# Tuning a nanobody against ribosomal protein uL24

The target was the bacterial large ribosomal subunit protein uL24.

Target sequence: MKKIRKGDKVKVIAGNDRGREGDVMRVYPNIERIIVKGVGIITRHQRPTQRQREGGIIEREGTIPLSNVLLICPECDRPTRVGFTVLETGEKLRLCKQCGQSFD

Starting nanobody, numbered sequentially along the chain: QVKLQESGGGLVQPGESLTLSCAVSVRDFSMWPMGWYRQAPGKQREMVASIKIAGRATYLDSVKGRFTVSRDNTKNTVKLQMNSLKPEDTAIYYCNADRIYGTRRENYWGQGTQVTVSS

Co-folded model of the target and the binder:
Amino acid sequence: MKKIRKGDKVKVIAGNDRGREGDVMRVYPNIERIIVKGVGIITRHQRPTQRQREGGIIEREGTIPLSNVLLICPECDRPTRVGFTVLETGEKLRLCKQCGQSFD
Amino acid sequence: QVKLQESGGGLVQPGESLTLSCAVSVRDFSMWPMGWYRQAPGKQREMVASIKIAGRATYLDSVKGRFTVSRDNTKNTVKLQMNSLKPEDTAIYYCNADRIYGTRRENYWGQGTQVTVSS
Repeated sequence: MKKIRKGDKVKVIAGNDRGREGDVMRVYPNIERIIVKGVGIITRHQRPTQRQREGGIIEREGTIPLSNVLLICPECDRPTRVGFTVLETGEKLRLCKQCGQSFD
Repeated sequence: QVKLQESGGGLVQPGESLTLSCAVSVRDFSMWPMGWYRQAPGKQREMVASIKIAGRATYLDSVKGRFTVSRDNTKNTVKLQMNSLKPEDTAIYYCNADRIYGTRRENYWGQGTQVTVSS
């Protein structure tokens, strides 16, 4: 069960992008890294090739460590550590440790 | 017992405004996300507006810019301001309180209030 998932809003709490917020675009759980929209921007110089005659500068989101972010709770909008709870129906949901509400 | 009681519905002309109000009898109202839903005859109930405990609101695309949801945690009320009403807004409007707290989903509905916009 993953604490951070695609589509979550997160706040960056460490690293070069500390203080930024964004939506999770992709999670790489095996290497514990994520892509967050507008965060971790990398710049590449693309030299001219026969297929693309005009080179240029491209920017895109790179990966950042999962440990560098906190989830922003969709219910209370605060950065939070994430727990888990099991409903009486057996359904397992994420738990906001700030407001105590569960969400998926 | 938890009770939600809607008011403010009625018959209006296109372009007019209405304010719906929902009185909510629940412990710790400030910790409840609230919503407005509507159901027209022969259609499924749909979410119109939602307001979270932090006050963030979301809306059905067809009502954005015309409807505004708000809450008053001191009076335990939720309001839906409906401006520029259209015949397609005709429906029964329901107040909803829905959260997952502890091990339980807690979901409550009002009885609804009719909004009719003449064609």

All structures and binding effects described here were computed, not measured.

## Variant 1: M31->K and R56->E

In the nanobody's CDR1, the backbone of M31 hydrogen-bonded to target Q101. In CDR2, R56 formed a salt bridge with target D77 and a hydrogen bond to the backbone of target P74.

The variant was predicted to bind much more weakly than the starting design, and could not be placed reliably on the target. Putting a negative charge where an arginine had paired with an aspartate probably contributed, though the lysine may have too.

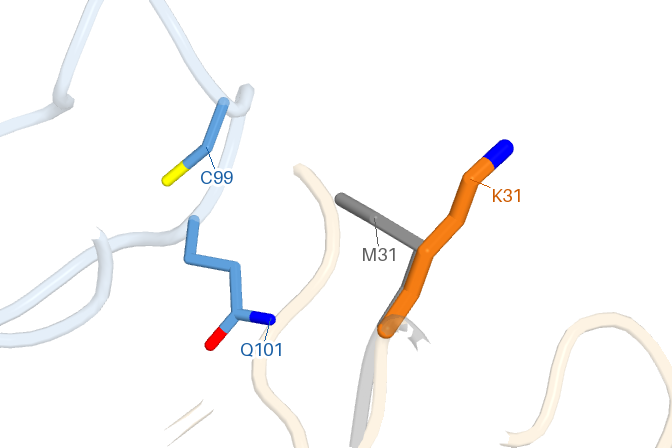
M31->K near target C99 and Q101, with the variant laid onto the earlier pose, the old side chain gray, the new one orange and target residues blue. The close-ups each come from a single predicted structure, whose polar contacts are dashed; the text counts only contacts that most of the models share.

## Variant 2: Y101->N and T103->I

Both substitutions were in CDR3, where Y101 rested against target G100 and Q101, and T103 shared a backbone hydrogen bond with target E88.

This pair scored below the starting design. I103 kept its bond and added packing against target E88, but N101 made no lasting contact, and nanobody I100 lost its backbone bond to target S102. Removing the broad aromatic ring may have loosened the loop.

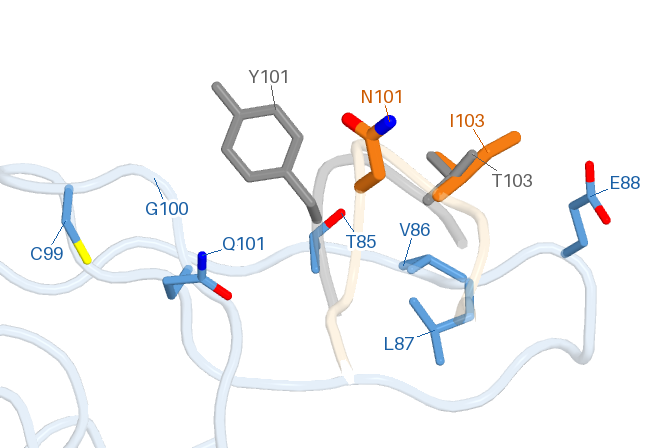
Y101->N and T103->I beside target E88, G100 and Q101.

## Variant 3: M31->L and G102->Y

Nanobody M31 and CDR3's G102 made backbone hydrogen bonds to target Q101 and T85, respectively.

Predicted binding was essentially unchanged. Both bonds survived, and Y102 added packing against target L95 and G100, plus backbone bonds to target G100 and S102. The contacts do not explain why this brought no gain. The starting design remained the running best.

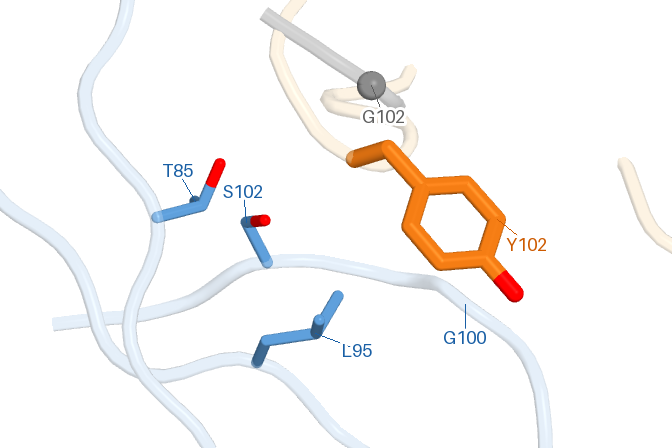
G102->Y among target T85, L95, G100 and S102.

## Variant 4: Y101->L and G102->I

These CDR3 neighbors had lain against target G100 and Q101 (Y101) and hydrogen-bonded through the backbone to target T85 (G102).

Together the substitutions were expected to hurt, and no dependable pose emerged. Leucine lacks tyrosine's flat face, while isoleucine branches next to the backbone and restricts shapes that glycine allows. Either could have unsettled the loop.

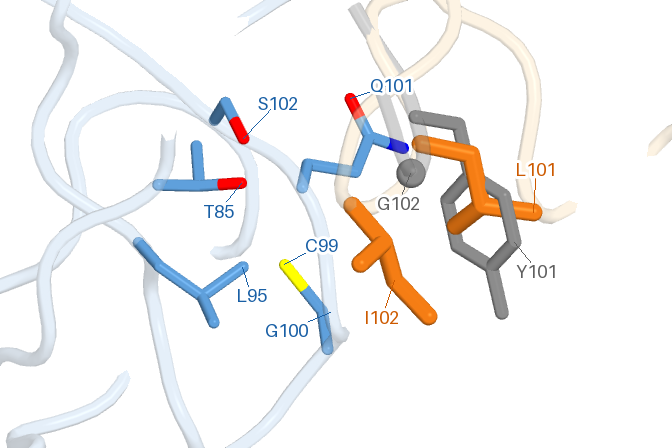
Y101->L and G102->I near target T85, L95, G100 and Q101.

## Variant 5: I53->T and G102->Y

CDR2's I53 sat against target E75, C76 and C99, and nanobody G102 had its backbone bond to target T85.

The variant scored below the running best, with its placement uncertain. Since the same tyrosine had been tolerated in variant 3, suspicion fell on threonine, which offers less nonpolar surface to the target's cysteines.

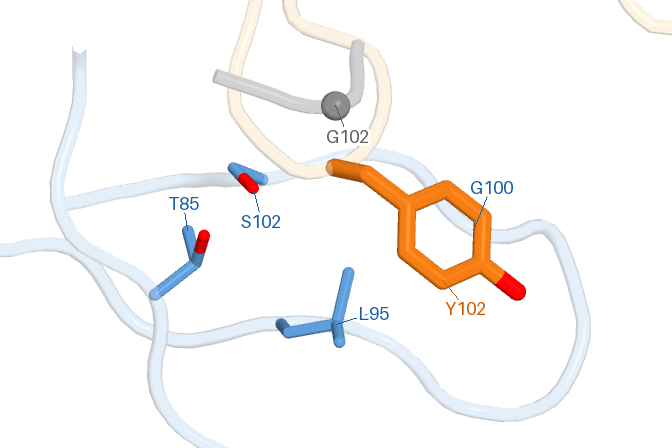
G102->Y with target T85, L95, G100 and S102.

## Variant 6: A54->S and T103->L

A54, in CDR2, touched target C76 and D77. Nanobody T103 was linked backbone to backbone with target E88.

Tighter binding was predicted, and this became the running best. S54 kept alanine's contacts and added a hydrogen bond to target D77, a natural partner for a hydroxyl. L103 retained the bond to target E88 and also leaned against it, while nanobody I53 lost touch with target E75. Either substitution could have supplied the gain.

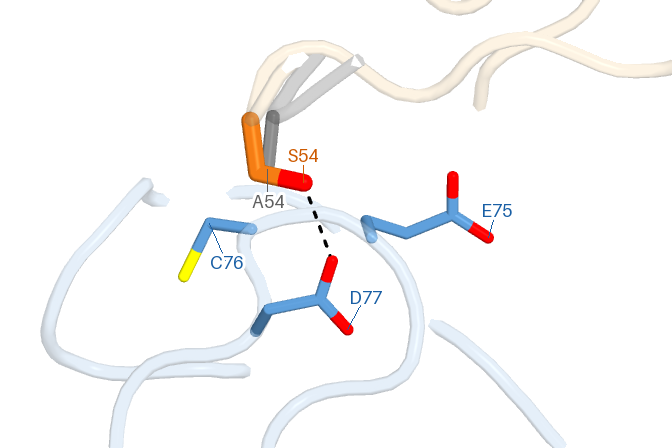
A54->S beside target E75, C76 and D77.

## Variant 7: Y101->F and L103->S

Nanobody Y101 lay against target G100 and Q101, while the newly introduced L103 touched and hydrogen-bonded to target E88.

This variant scored above the running best and replaced it. F101 still covered target G100, but S103 only grazed target T85, V86 and L87. Between them, nanobody G102 gained backbone bonds to target G100 and S102. The loop may have settled more snugly there, with tyrosine's hydroxyl and the bond to target E88 both apparently dispensable.

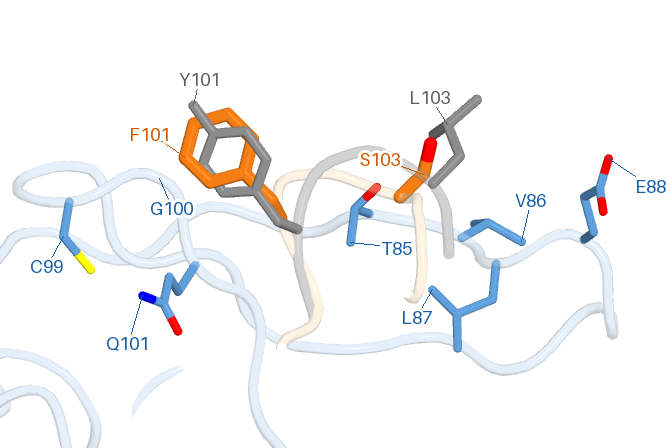
Y101->F and L103->S near target T85 to E88, G100 and Q101.

## Variant 8: R99->Q and F101->H

In CDR3, R99 only brushed target Q101, and F101 rested on target G100.

The variant scored about level with the running best and was not kept. Both new residues reproduced the old contacts. Elsewhere, nanobody P33 and S54 gained contacts with target E75, and nanobody I53 reached target Q101. Histidine's tolerance suggested that a flat ring suits position 101, since it can lie close to a glycine's exposed backbone.

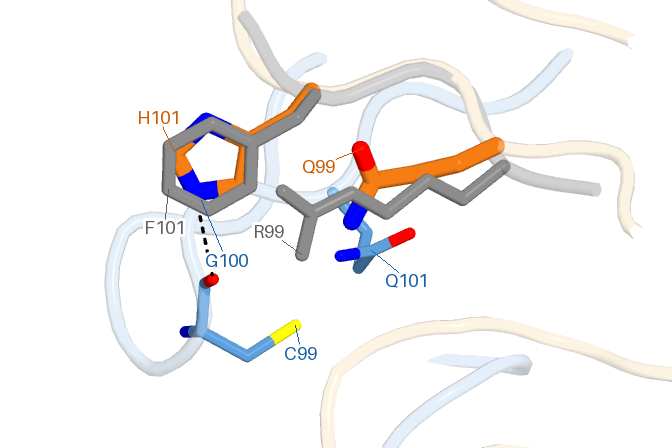
R99->Q and F101->H beside target C99, G100 and Q101.

## Variant 9: I53->M and I100->A

Nanobody I53 contacted target C76 and C99. CDR3's I100 nestled against target L87, L93 and S102, sharing a backbone bond with the last.

Binding was predicted to weaken. M53 additionally reached target E75 and Q101, and CDR3 picked up contacts with target L87, E88 and Q101. However, A100 retained only the interactions with target S102. Losing isoleucine's nonpolar contact with the two leucines may have outweighed the additions.

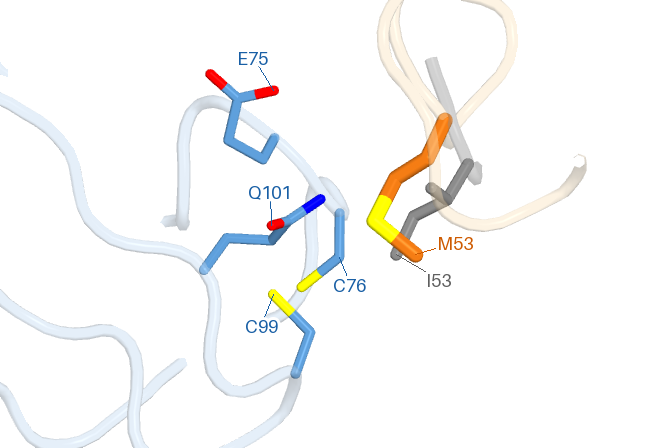
I53->M among target E75, C76, C99 and Q101.

## Variant 10: I53->M and I100->L

Again the nanobody residues replaced were I53, against target C76 and C99, and I100, against target L87, L93 and S102.

This combination scored far below the running best. Both replacements kept their partners, although nanobody S54 lost contact with target C76. Leucine thus fared worse than alanine had alongside the same methionine, which the contacts hardly explain. Side-chain shape may matter here as much as hydrophobicity.

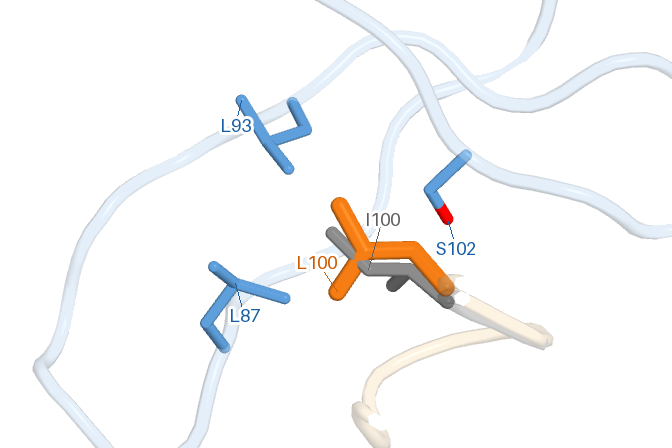
I100->L against target L87, L93 and S102.

## Variant 11: M31->L and G102->Y

The pair from variant 3 returned on the updated background. Nanobody M31 now touched target C99 as well as bonding to target Q101, and nanobody G102 made backbone bonds to target G100 and S102.

The substitutions were expected to help, and both were carried forward. Y102 preserved glycine's bonds and added packing against target L95 and G100. L31 kept only its backbone bond, and nanobody R56 lost some packing against target D77. The added ring was a plausible source of the gain, perhaps because the intervening substitutions had positioned the loop to use it.

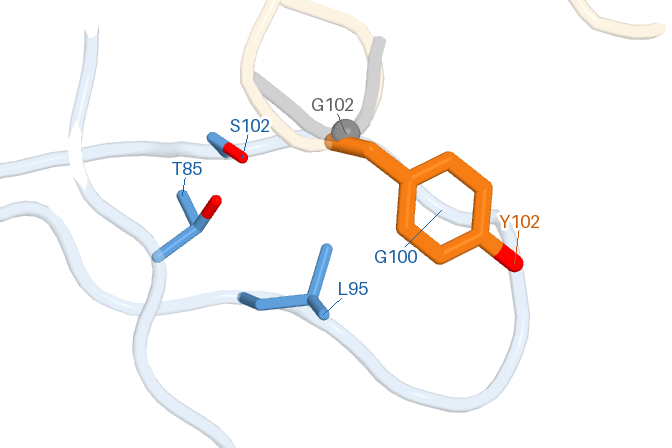
G102->Y beside target T85, L95, G100 and S102.

## Variant 12: K52->G and Y102->I

CDR2's K52 lay along target E75 and hydrogen-bonded to the backbone of target P74. Nanobody Y102 covered target L95 and G100 and made backbone bonds to target G100 and S102.

Much weaker binding was predicted, with no trustworthy pose. The variant removed both a positive side chain beside an acidic loop and CDR3's tyrosine ring, so it probably lost support in two places.

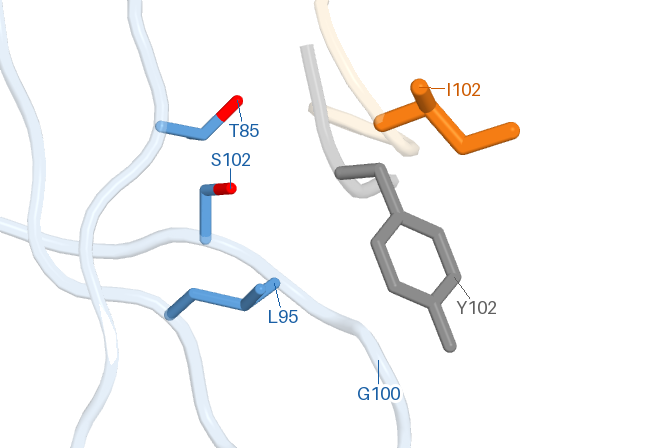
Y102->I near target T85, L95, G100 and S102.

## Variant 13: F101->I and Y102->V

Both of these CDR3 rings lay against target G100, and Y102 also reached target L95.

The variant scored below the running best. I101 touched target Q101 instead, while V102 kept the backbone bonds but lost the packing. Nanobody I100 gained contact with target L87, but L31 and I53 lost their links to target Q101 and E75, respectively. Branched side chains seemed poor replacements for rings on this surface.

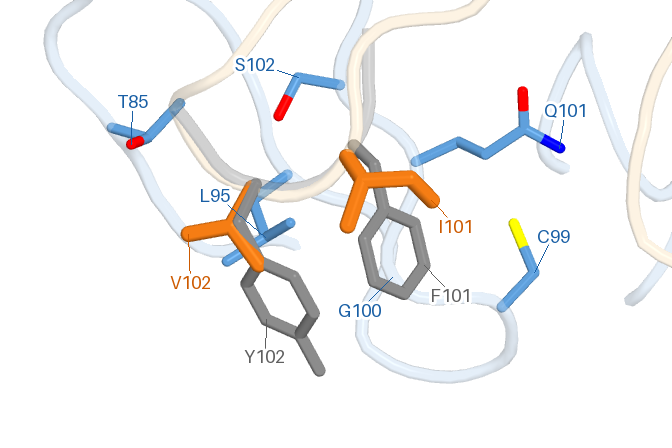
F101->I and Y102->V around target L95, G100, Q101 and S102.

## Variant 14: L31->R and S103->V

Nanobody L31 bonded through its backbone to target Q101, and S103 skimmed target T85 to E88.

The pair was expected to hurt badly. Yet R31 kept its bond, V103 made a backbone bond to target E88, and nanobody Y102 gained one to target T85, leaving the drop unexplained. As in variant 1, a positive charge at position 31 accompanied a large decline, but it was never tested alone.

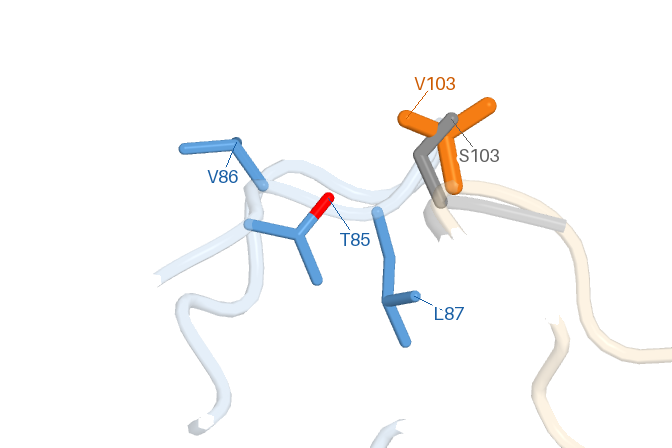
S103->V beside target T85, V86 and L87.

## Variant 15: S54->A and Y102->G

These substitutions restored two starting residues. Nanobody S54 had hydrogen-bonded to target D77, and Y102 had covered target L95 and G100.

The reversion was predicted to bind more weakly. A54 still touched target C76 and D77, and G102 kept its backbone bonds, but the hydroxyl's bond and the ring's packing disappeared. At least one of those features was probably useful.

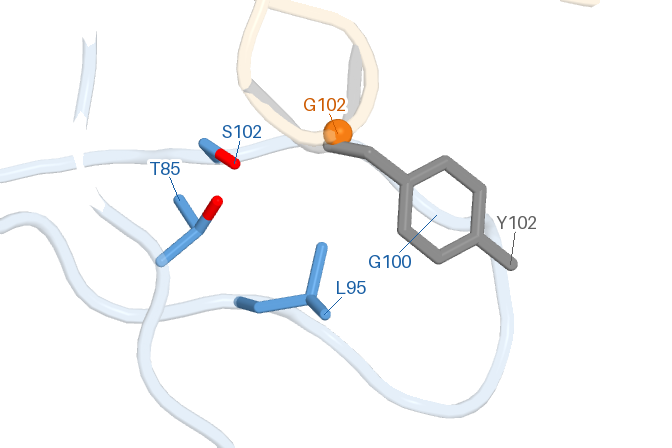
Y102->G near target T85, L95, G100 and S102.

## Variant 16: I53->H and F101->S

Nanobody I53 sat against target E75, C76 and C99, with F101 over target G100.

The result scored far below the running best and had no well-defined pose. Two nonpolar contacts had become polar at once. Histidine may have fitted poorly against the cysteines, and serine offered no ring to cover the glycine.

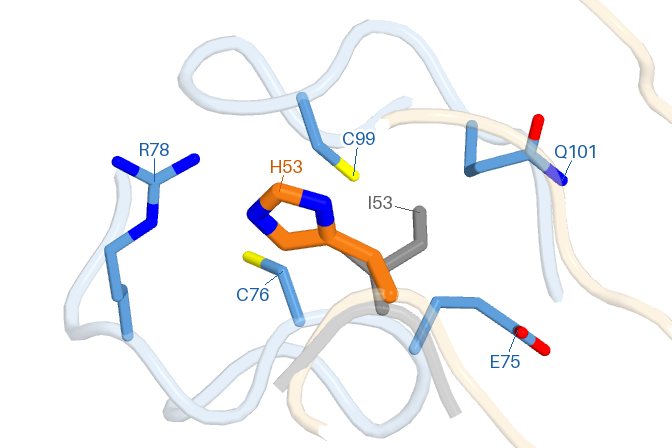
I53->H among target E75, C76, R78, C99 and Q101.

## Variant 17: S54->D and F101->L

Nanobody S54 touched target C76 and hydrogen-bonded to target D77, while F101 rested on target G100.

Predicted binding fell sharply. D54 stayed against target C76 but placed its negative charge near target D77, probably trading a hydrogen bond for repulsion. L101 contacted target G100 and Q101, though the missing ring may also have mattered. Nanobody R56 gained contacts with target E75 and D77, while L31 and I53 lost theirs with target Q101 and E75, respectively.

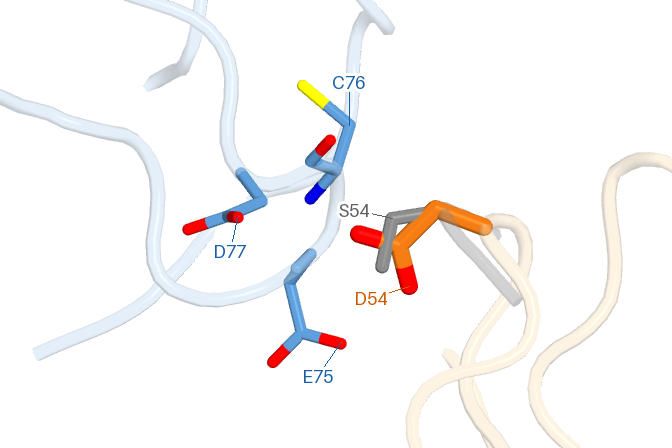
S54->D beside target E75, C76 and D77.

## Variant 18: K52->D and S103->K

Nanobody K52 lay against target E75 and bonded to the backbone of target P74. S103 made only glancing contact with target T85 to E88.

This variant was predicted to bind far more weakly, and its position on the target was unresolved. Aspartate was probably repelled by target E75 and D77, although the new lysine's share of the loss is unknown.

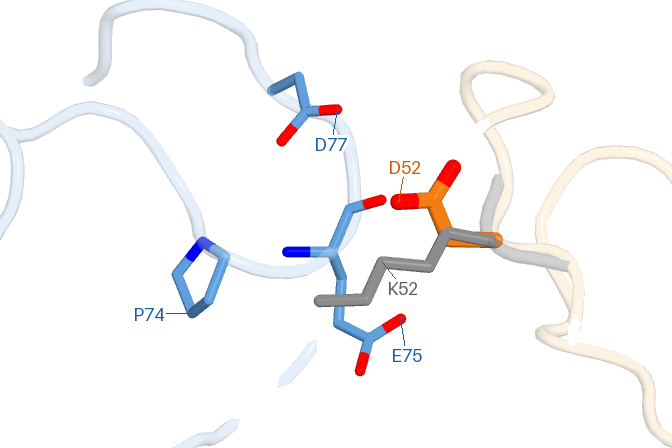
K52->D near target P74, E75 and D77, with the variant laid onto the earlier pose.

## What the predictions favor

Variant 11 was the best overall, carrying M31->L, A54->S, Y101->F, G102->Y and T103->S. It scored far above the starting design, with moderate confidence in its modelled interface.

Its sequence: QVKLQESGGGLVQPGESLTLSCAVSVRDFSLWPMGWYRQAPGKQREMVASIKISGRATYLDSVKGRFTVSRDNTKNTVKLQMNSLKPEDTAIYYCNADRIFYSRRENYWGQGTQVTVSS

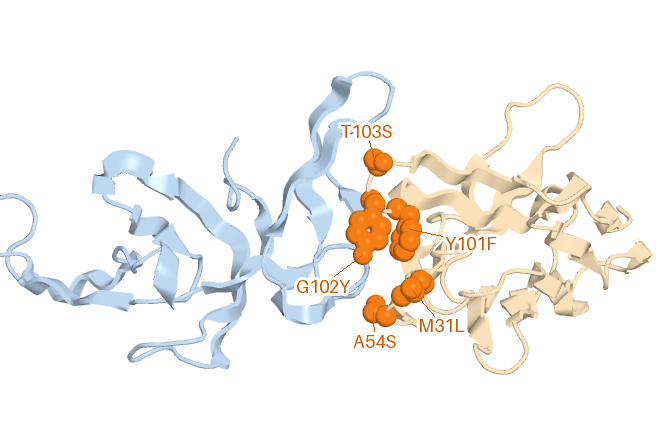
The whole final complex, with the target pale blue, the nanobody pale orange and side chains that differ from the start as orange spheres.

Substitutions always came in pairs, so preferences at single positions remain inferences.

Against the target's P74 to D77 stretch, the predictions favored positive side chains at nanobody positions 52 and 56 and a small hydrogen-bond donor, serine, at 54. Every variant with an acidic residue at one of these positions scored far lower. Isoleucine at 53 suited target C76 and C99, and no variant replacing it kept pace.

In CDR3, the predictions favored isoleucine at 100 against target L93 and S102, a flat ring at 101 over target G100, and tyrosine at 102 reaching target L95, supported by backbone bonds to target G100 and S102. Nonaromatic residues at 101 and isoleucine or valine at 102 appeared only in lower-scoring variants.

At the edges, serine sufficed at nanobody position 103, and a neutral residue such as leucine suited position 31, whose backbone bonded to target Q101. The predictions argued tentatively against a positive charge at either.